Mutations in a nanobody modelled against Clostridium PqqD

A helix-borne tyrosine, offering both a ring to pack against and a hydroxyl for hydrogen bonds, marks the site considered here on coenzyme PQQ synthesis protein D (PqqD) from Clostridium. The binder is a nanobody (VHH). All structures and effects described come from computation, and none has been measured.

The target sequence is MEFQNQQLVKWECNNWYIREDKLIQICTQDGGSVILNPVFSNIWVNINYEITLEELWNKVKDSVTWNQFENTIEELKLYNLIYIIDVEDEFNLIFG

The starting nanobody is QVQLQESGGGLVQPGGSLRLSCAASGLTVSRYNMGWFRQAPGKEREFVAMISGRTGLTDYADSVKGRFTISRDNGKNTVYLQMDSLKPEDTAVYYCAALKYPPGMIVEESDVDSWGQGTQVTVSS

Predicted structure:
């Protein structure tokens, strides 16, 4: 994964909470739940509804490696827990 | 129908090595999260290692980190567990598993979609 300027990361699932052990638990639409490990939980909470990919990396880079960050984003996206929007595509939709 | 067939178990001395294989049919290992669990006599089945099908990321139980390596051969639709520096505590039946969640999400026995039949590993002098 490479940064593309103007990409936004957003929570796809907003039904989650911080557990007593500080890990994130996400309640999925099928009635189950997923518990994120410490690296995934750290990245998850820093999204705060929406953030650019670059800004998110800057928030967590002292706590996680780039490889951990890239892998977290790829897995969260794959499992529909986050989604990524190219701001330029949204701009073209509005003004095109 | 998913079928997972383990092989490569056996008797080995402490400090020895074994490589377990899990041949899969009914699923494509490059698209599924695959893993290994083990069950020692009188104990609950416990997580050992996993590999994400799509990303190739791996994760390991703390007790095996640095000694065990999970890998895959997509051409043979097979997952491997290379076990080095074996200890008597590694004695168990080892099960291949298809997993609901990838590395980075907490994996429990209830998160297993399909199990293999198991292969016995015995580490004894």
């Amino acid at each position: 994964m490479e940064f593309q300027n103007q990409q936004l990361v957003k929570w796809e699932c907003n039904n989650w909470y911080i557990r007593e052990d500080k890990l994130i638990q996400i309640c999925t639409q099928d009635g189950g739940s997923v518990i994120l490990n410490p690296v995934f939980s750290n990245i998850w909470v820093n999204i705060n509804y929406e953030i650019t990919l670059e800004e998110l990396w800057n928030k967590v880079k002292d706590s996680v490696t780039w490889n951990q960050f890239e892998n977290t984003i790829e897995e969260l996206k794959l499992y529909n827990l986050i989604y990524i929007i190219d701001v330029e595509d949204e701009f073209n939709l509005i003004f095109g | 129908q998913v079928q997972l067939q383990e092989s490569g178990g056996g008797l080995v001395q402490p400090g020895g090595s074994l490589r377990l294989s899990c041949a899969a049919s009914g699923l494509t290992v490059s698209r599924y999260n695959m893993g290994w669990f083990r069950q020692a006599p009188g104990k609950e089945r416990e997580f050992v290692a996993m590999i994400s099908g799509r990303t190739g990321l791996t994760d390991y139980a703390d007790s095996v980190k640095g000694r065990f390596t999970i890998s895959r051969d997509n051409g043979k639709n097979t997952v491997y567990l290379q076990m080095d520096s074996l200890k008597p505590e590694d004695t168990a039946v080892y099960y291949c598993a298809a997993l609901k969640y990838p590395p980075g999400m907490i994996v429990e026995e209830s998160d297993v979609d399909s199990w293999g039949q198991g292969t016995q590993v015995t580490v004894s002098s």

Numbering is sequential along each chain and follows no antibody scheme. Target residues are always labelled as such, and all others belong to the binder. Each variant is made from, and compared with, the best design so far, called the incumbent.

At the start, CDR3 lies along a target strand, with G104 and I106 forming backbone hydrogen bonds to target N37 and I35, respectively. Y101, P102 and M105 together cover target V34, E75 and Y79. In CDR1, N33 hydrogen-bonds to target Y79. In CDR2, S52 and T55 hydrogen-bond to target E75, while R54 rests on target L78 and L57 on target N71.

The mutation K100L makes predicted binding far weaker. This CDR3 lysine only grazes target Y79, yet with leucine the model finds no reliable placement for the nanobody. So slight a contact does not explain the result, although losing a positive charge near target D30 may matter. The starting design is kept.

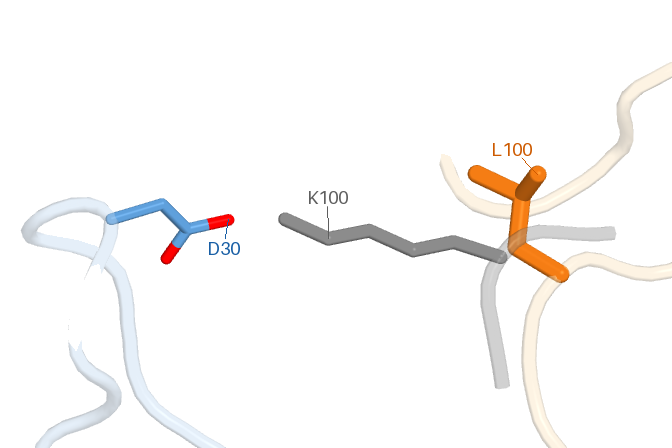
K100L is shown beside target D30, with the old side chain gray, the new one orange and the target in blue. Here and below, any dashes link polar atoms that lie close in one sampled model; the text follows the consensus of the predictions, so the two can differ.

I106Y, also in CDR3, is predicted to boost binding and becomes the incumbent. Tyrosine keeps the backbone bond and packing with target I35 but gives up packing on target N37. Elsewhere, R54 forms a salt bridge to target E75 as S52 loses its bond there, D59 hydrogen-bonds to target N37, and M105 reaches target F40. The benefit may come from this wider resettling.

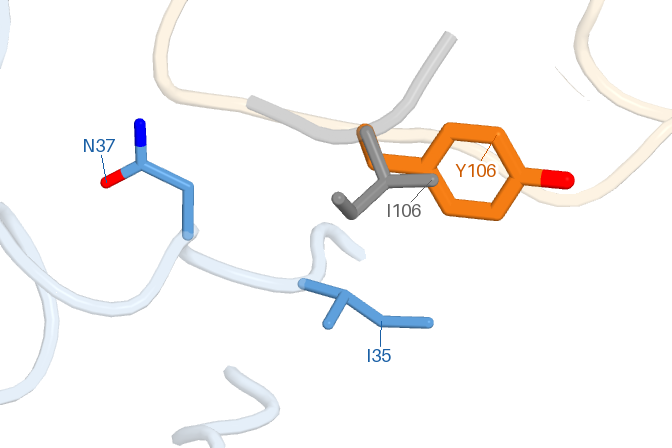
I106Y is shown with target I35 and N37.

With P102W and M105I together, computed binding goes down sharply. In the incumbent, P102 sits against target E75 and Y79, and M105 fills a largely hydrophobic pocket of target V34, F40, E75, L76, Y79 and L81. The variant has no dependable bound structure. A bulky indole or a shorter, branched side chain could each spoil the fit.

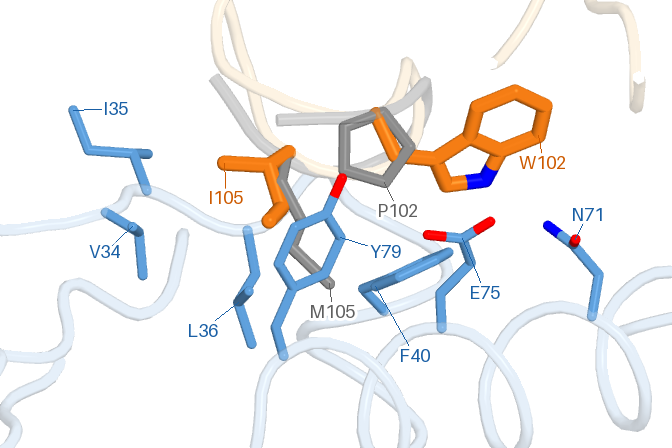
P102W and M105I appear among target residues including V34, F40, E75 and Y79.

L99T is strongly disfavored by the calculation. L99 has no lasting contact with the target, so contacts cannot explain why the complex becomes uncertain. The leucine may support the shape of CDR3 in a way that the smaller, more polar threonine cannot.

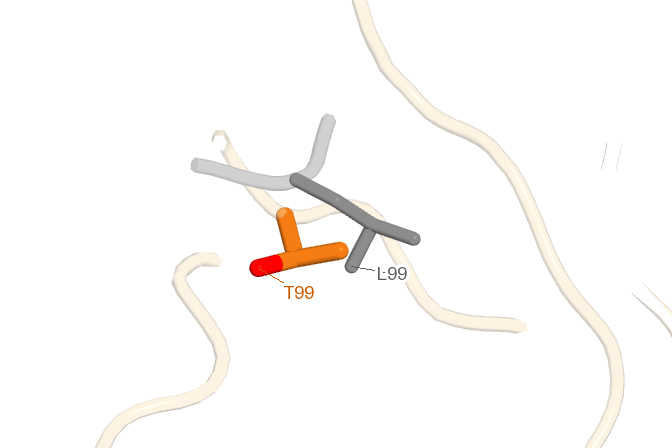
L99T is shown with no target residue near enough to draw.

The variant carrying S52T and Y106N is much less likely to bind, by the model. S52 only brushes target E75, whereas Y106 holds target I35 through both backbone bonding and packing. Added branching in CDR2 or loss of the ring could be responsible, but the new arrangement is too uncertain to tell.

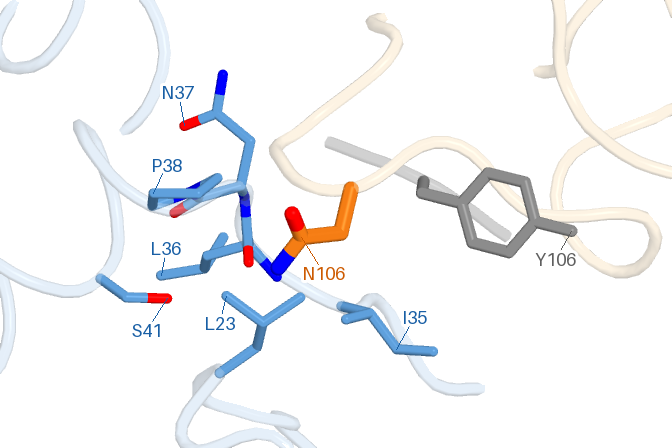
Y106N, laid onto the earlier design's pose, is shown near target L23, I35 and N37.

Pairing R54F with Y106F is predicted to diminish binding greatly. R54 had formed a salt bridge with target E75 and leaned on target L78, and the variant yields no trustworthy complex. Removing that charge is chemically more drastic than removing the hydroxyl of Y106, making it the likelier cause, although neither mutation is isolated.

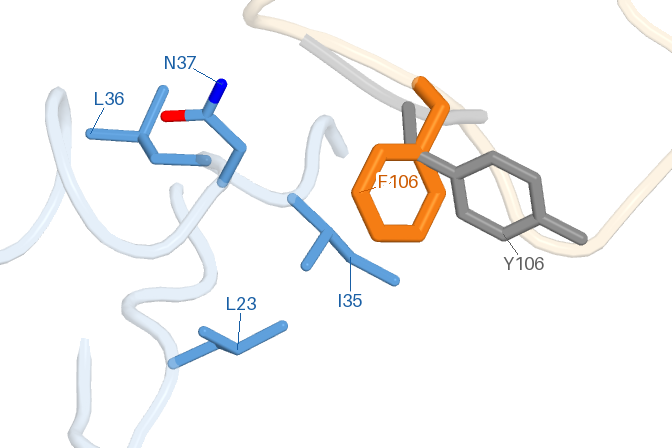
Y106F is shown with target L23, I35, L36 and N37.

For S52K with Y101H, predicted binding is far weaker. Y101 had packed against target V34 and Y79, and the model can no longer position the nanobody with confidence. Histidine offers a smaller, more polar ring to that surface. Lysine might complement target E75 in charge but be too long for the space that serine occupied.

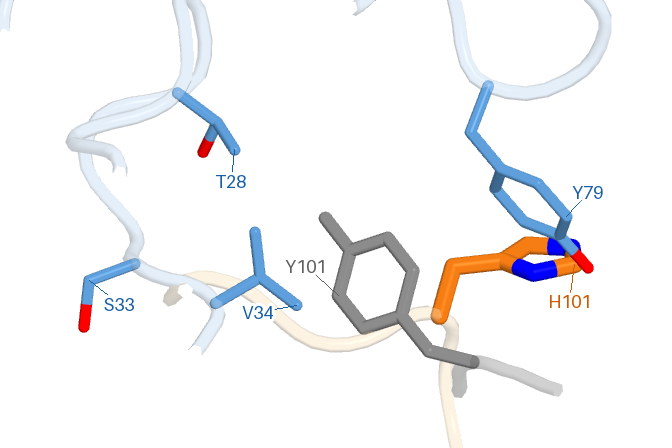
Y101H, overlaid on the earlier design's pose, is shown with target T28, S33, V34 and Y79.

Computed binding goes down with K100F and Y106N. In this incumbent K100 forms a salt bridge to target D30, which F100 loses while making a backbone hydrogen bond to target Y79. N106 keeps the backbone pairing, bonds to the main chain of target S33 and I35, and shifts its packing from target I35 to V34. D59 also releases target N37. The new bonds apparently do not repay these losses.

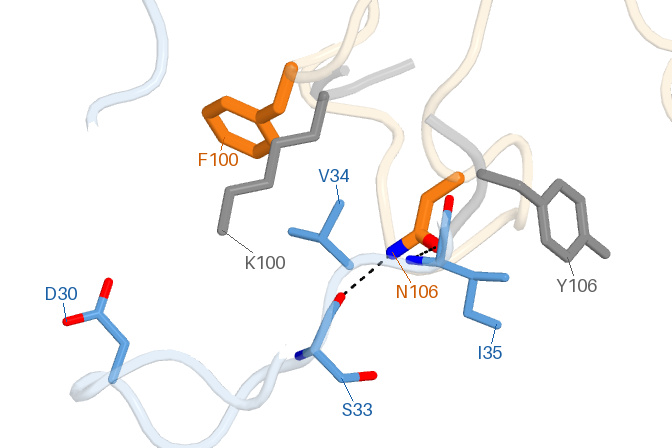
K100F and Y106N are shown with target D30, S33, V34 and I35.

L57A with V107P is favored by the calculation, and both mutations are carried forward. Alanine gives up the contact of L57 with target N71, and proline loses the faint touch of V107 on target S33. Neither steadily engages the target, but E108 gains a hydrogen bond to target Q25. Proline may restrain CDR3 and so position its neighbor, though the credit cannot be divided.

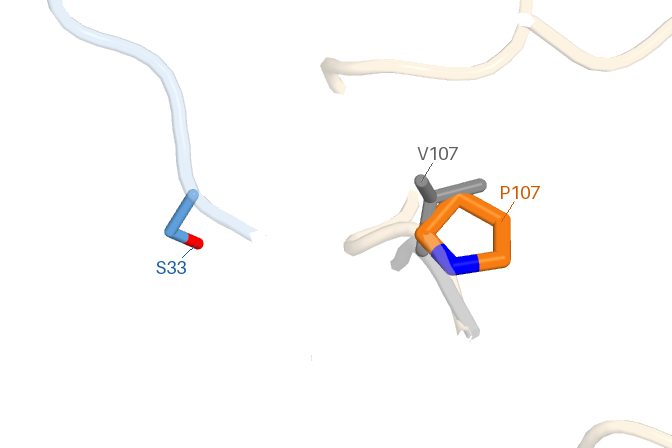
V107P is shown next to target S33.

Y101G leaves the nanobody much less likely to bind, by the model. Glycine removes the entire side chain that lay against target V34 and Y79, and no well-defined complex remains. Lost packing and greater loop flexibility are both plausible causes.

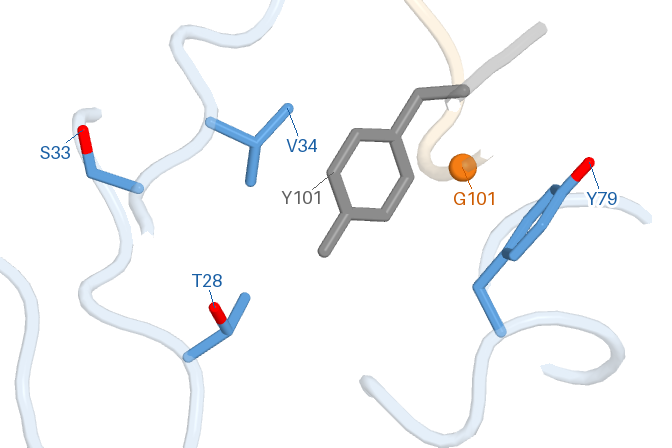
Y101G is shown with target T28, S33, V34 and Y79.

D111S, late in CDR3, is predicted to diminish binding. Aspartate hydrogen-bonds to the backbone of target S33, which the shorter serine scarcely reaches. The position seems to lose a foothold without gaining another.

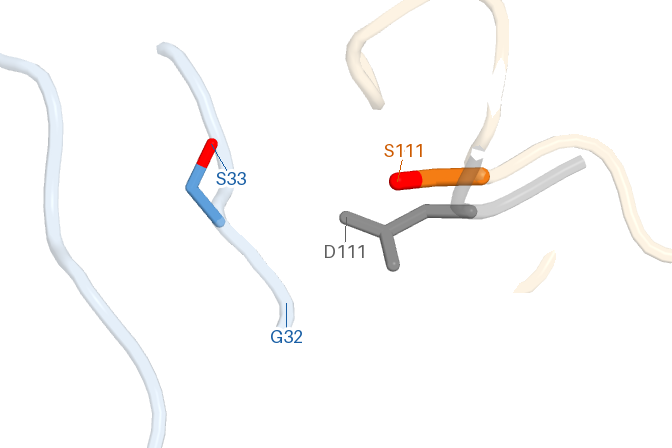
D111S appears beside target G32 and S33.

With M105F, computed binding is about unchanged, and methionine stays. Phenylalanine occupies much the same pocket, adding target L36 and losing target E75. Meanwhile E108 trades its bond to target Q25 for packing on target I35. The pocket appears to accept an aromatic side chain without any net reward.

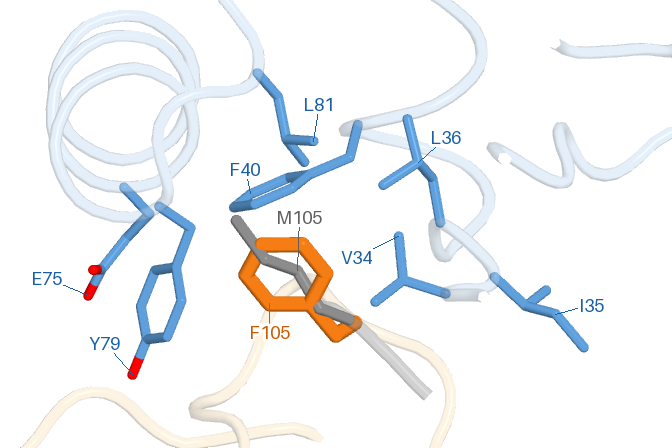
M105F is shown among target residues including V34, L36, F40, Y79 and L81.

The calculation strongly disfavors D59P combined with Y106F. D59, in CDR2, had hydrogen-bonded to target N37, while Y106 lay against target I35 and N37. The variant cannot be placed reliably. Proline removes the carboxylate and may distort the backbone, but Y106F has now appeared in two heavily disfavored pairs and may share the blame.

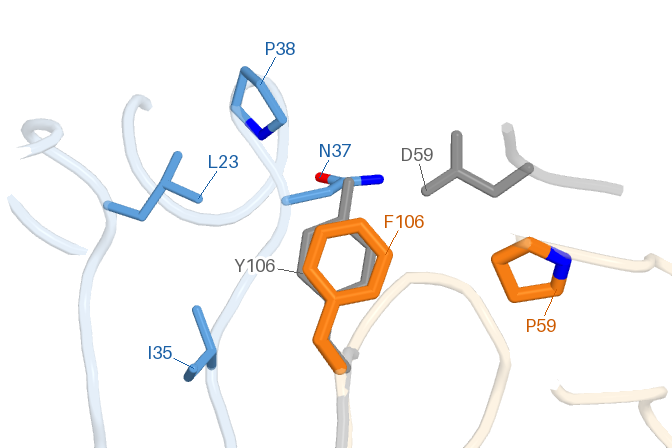
D59P and Y106F are shown with target L23, I35, N37 and P38.

Predicted binding is weaker with Y101M. Methionine still contacts target V34 and Y79, K100 gains a backbone bond to target Y79, and Y106 reaches target L23 and L36. However, the K100 salt bridge to target D30 and the E108 bond to target Q25 disappear. A flexible hydrophobic chain seems to replace the tyrosine ring only in part.

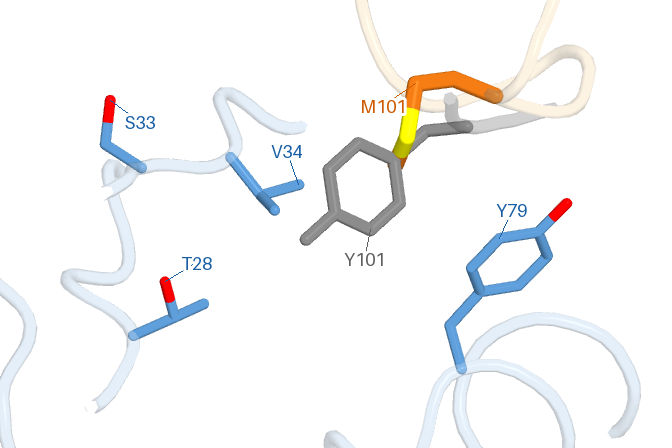
Y101M is shown with target T28, S33, V34 and Y79.

With Y106R and D111M, computed binding goes up, and this variant becomes the incumbent. Arginine preserves the backbone bond to target I35 and the packing on target I35 and N37, presumably using its aliphatic stem. M111 exchanges the bond to target S33 for packing on target D30 and G32. D59 now also packs against target N37 and K100 gains a backbone bond to target Y79, while N33 loses its bond to that tyrosine and R54 leaves target L78. Both mutations make the binder more positive, which may suit this acidic site, but their contributions are not separated.

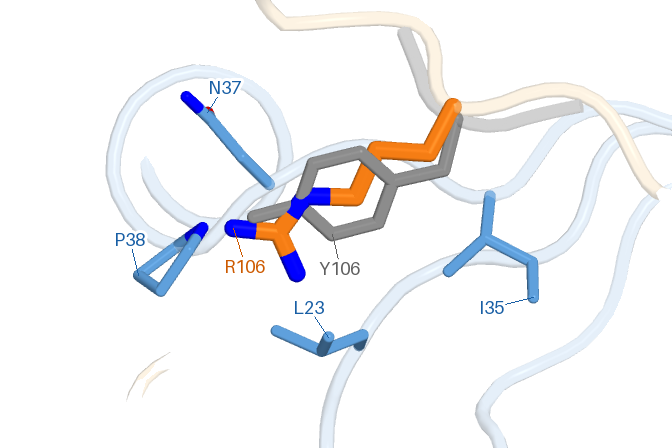
Y106R is shown with target L23, I35, N37 and P38.

D59E with E108N makes predicted binding far weaker. The longer E59 all but loses target N37, and R106 stops packing there too. N108 swaps the bond to target Q25 for hydrogen bonds with target S33, and N33 replaces K100 in bonding to target Y79. Loosening around target N37 is a plausible cause, though the loss at target Q25 may contribute.

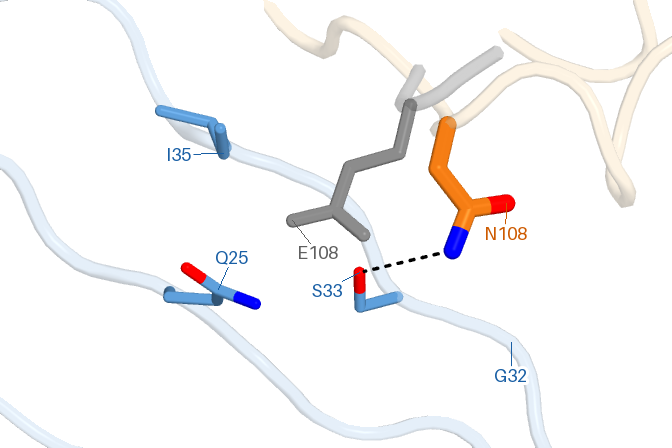
E108N is shown with target Q25, G32, S33 and I35.

Combining D59E with Y101H is predicted to diminish binding severely. D59 had gripped target N37 and Y101 had covered target T28, V34 and Y79, whereas the variant settles into no convincing arrangement. Each mutation has already featured in another strongly disfavored pair, so both are suspect, but neither is tested alone.

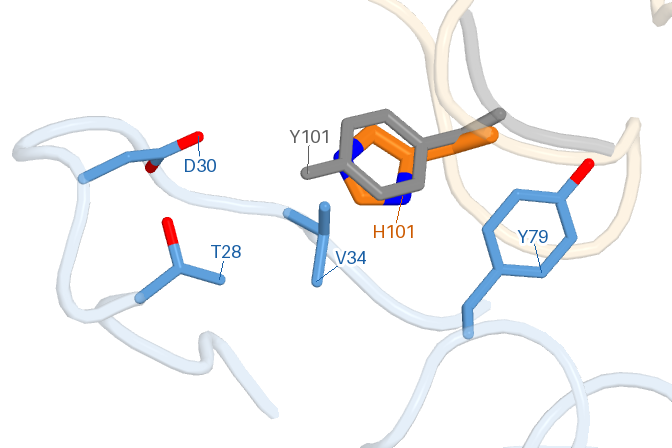
Y101H is shown with target T28, D30, V34 and Y79.

R54Y together with R106Q is heavily disfavored by the calculation. R54 had formed salt bridges with target E74 and E75, whereas tyrosine rests on target L78. Q106 retains only the backbone bond to target I35. D59 lets go of target N37, and M111 of target G32. Restored hydrogen bonds from N33 to target Y79 and from S52 and T55 to target E75 apparently cannot offset the lost charges and packing.

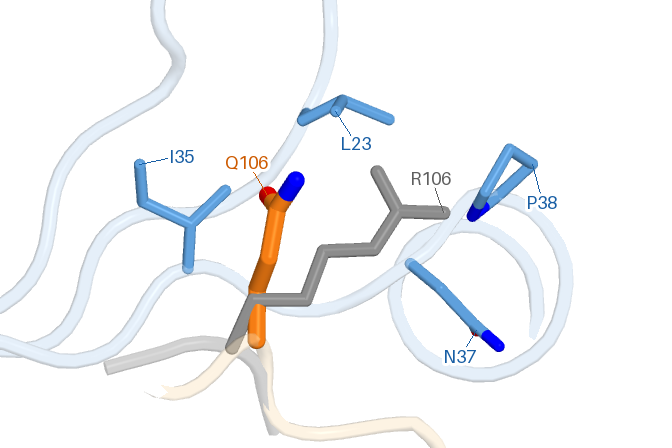
R106Q is shown with target L23, I35, N37 and P38.

The best design overall is therefore the variant that introduced Y106R and D111M. Relative to the start it carries L57A, I106R, V107P and D111M. Its predicted binding is far stronger, and its interface is modelled with confidence.

Its sequence is QVQLQESGGGLVQPGGSLRLSCAASGLTVSRYNMGWFRQAPGKEREFVAMISGRTGATDYADSVKGRFTISRDNGKNTVYLQMDSLKPEDTAVYYCAALKYPPGMRPEESMVDSWGQGTQVTVSS

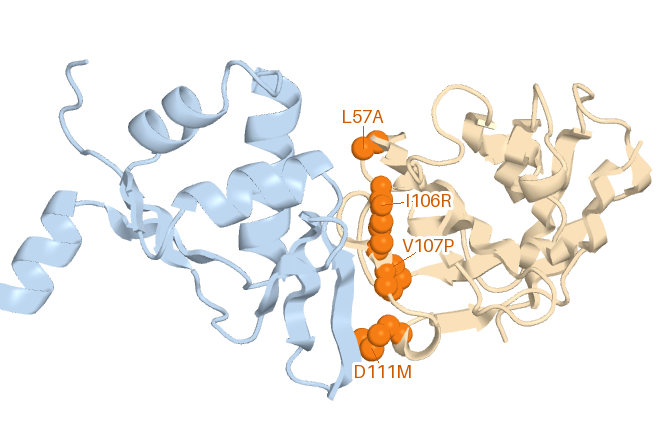
The whole final complex is shown with the target pale blue, the binder pale orange and the side chains that differ from the start as orange spheres.

The predictions favor a binder whose CDR3 pairs its backbone with target N37 and I35, through positions 104 and 106, while covering the hydrophobic surface around target V34 and Y79. Tyrosine at 101 does better than methionine and much better than glycine. Proline is retained at 102, and the pocket facing 105 takes methionine or phenylalanine about equally. At 106, the favored designs have a large side chain, tyrosine or arginine, that packs against target I35.

Around this core, the predictions favor positive charge facing the target's acids, with R54 at target E74 and E75 and K100 at target D30. They also favor keeping D59 at target N37 and E108 at target Q25, and giving position 111 a side chain that reaches the target. Alanine at 57 and proline at 107 are favored as a pair, despite making no steady contact.

By the model, the changes to avoid are leucine at 100, loss of the ring at 101, serine at 111 and threonine in place of L99, even though that leucine has no steady hold on the target. Removing the charge at 54, altering D59, or placing asparagine, glutamine or phenylalanine at 106 also looks unfavorable, although that evidence comes only from paired mutations.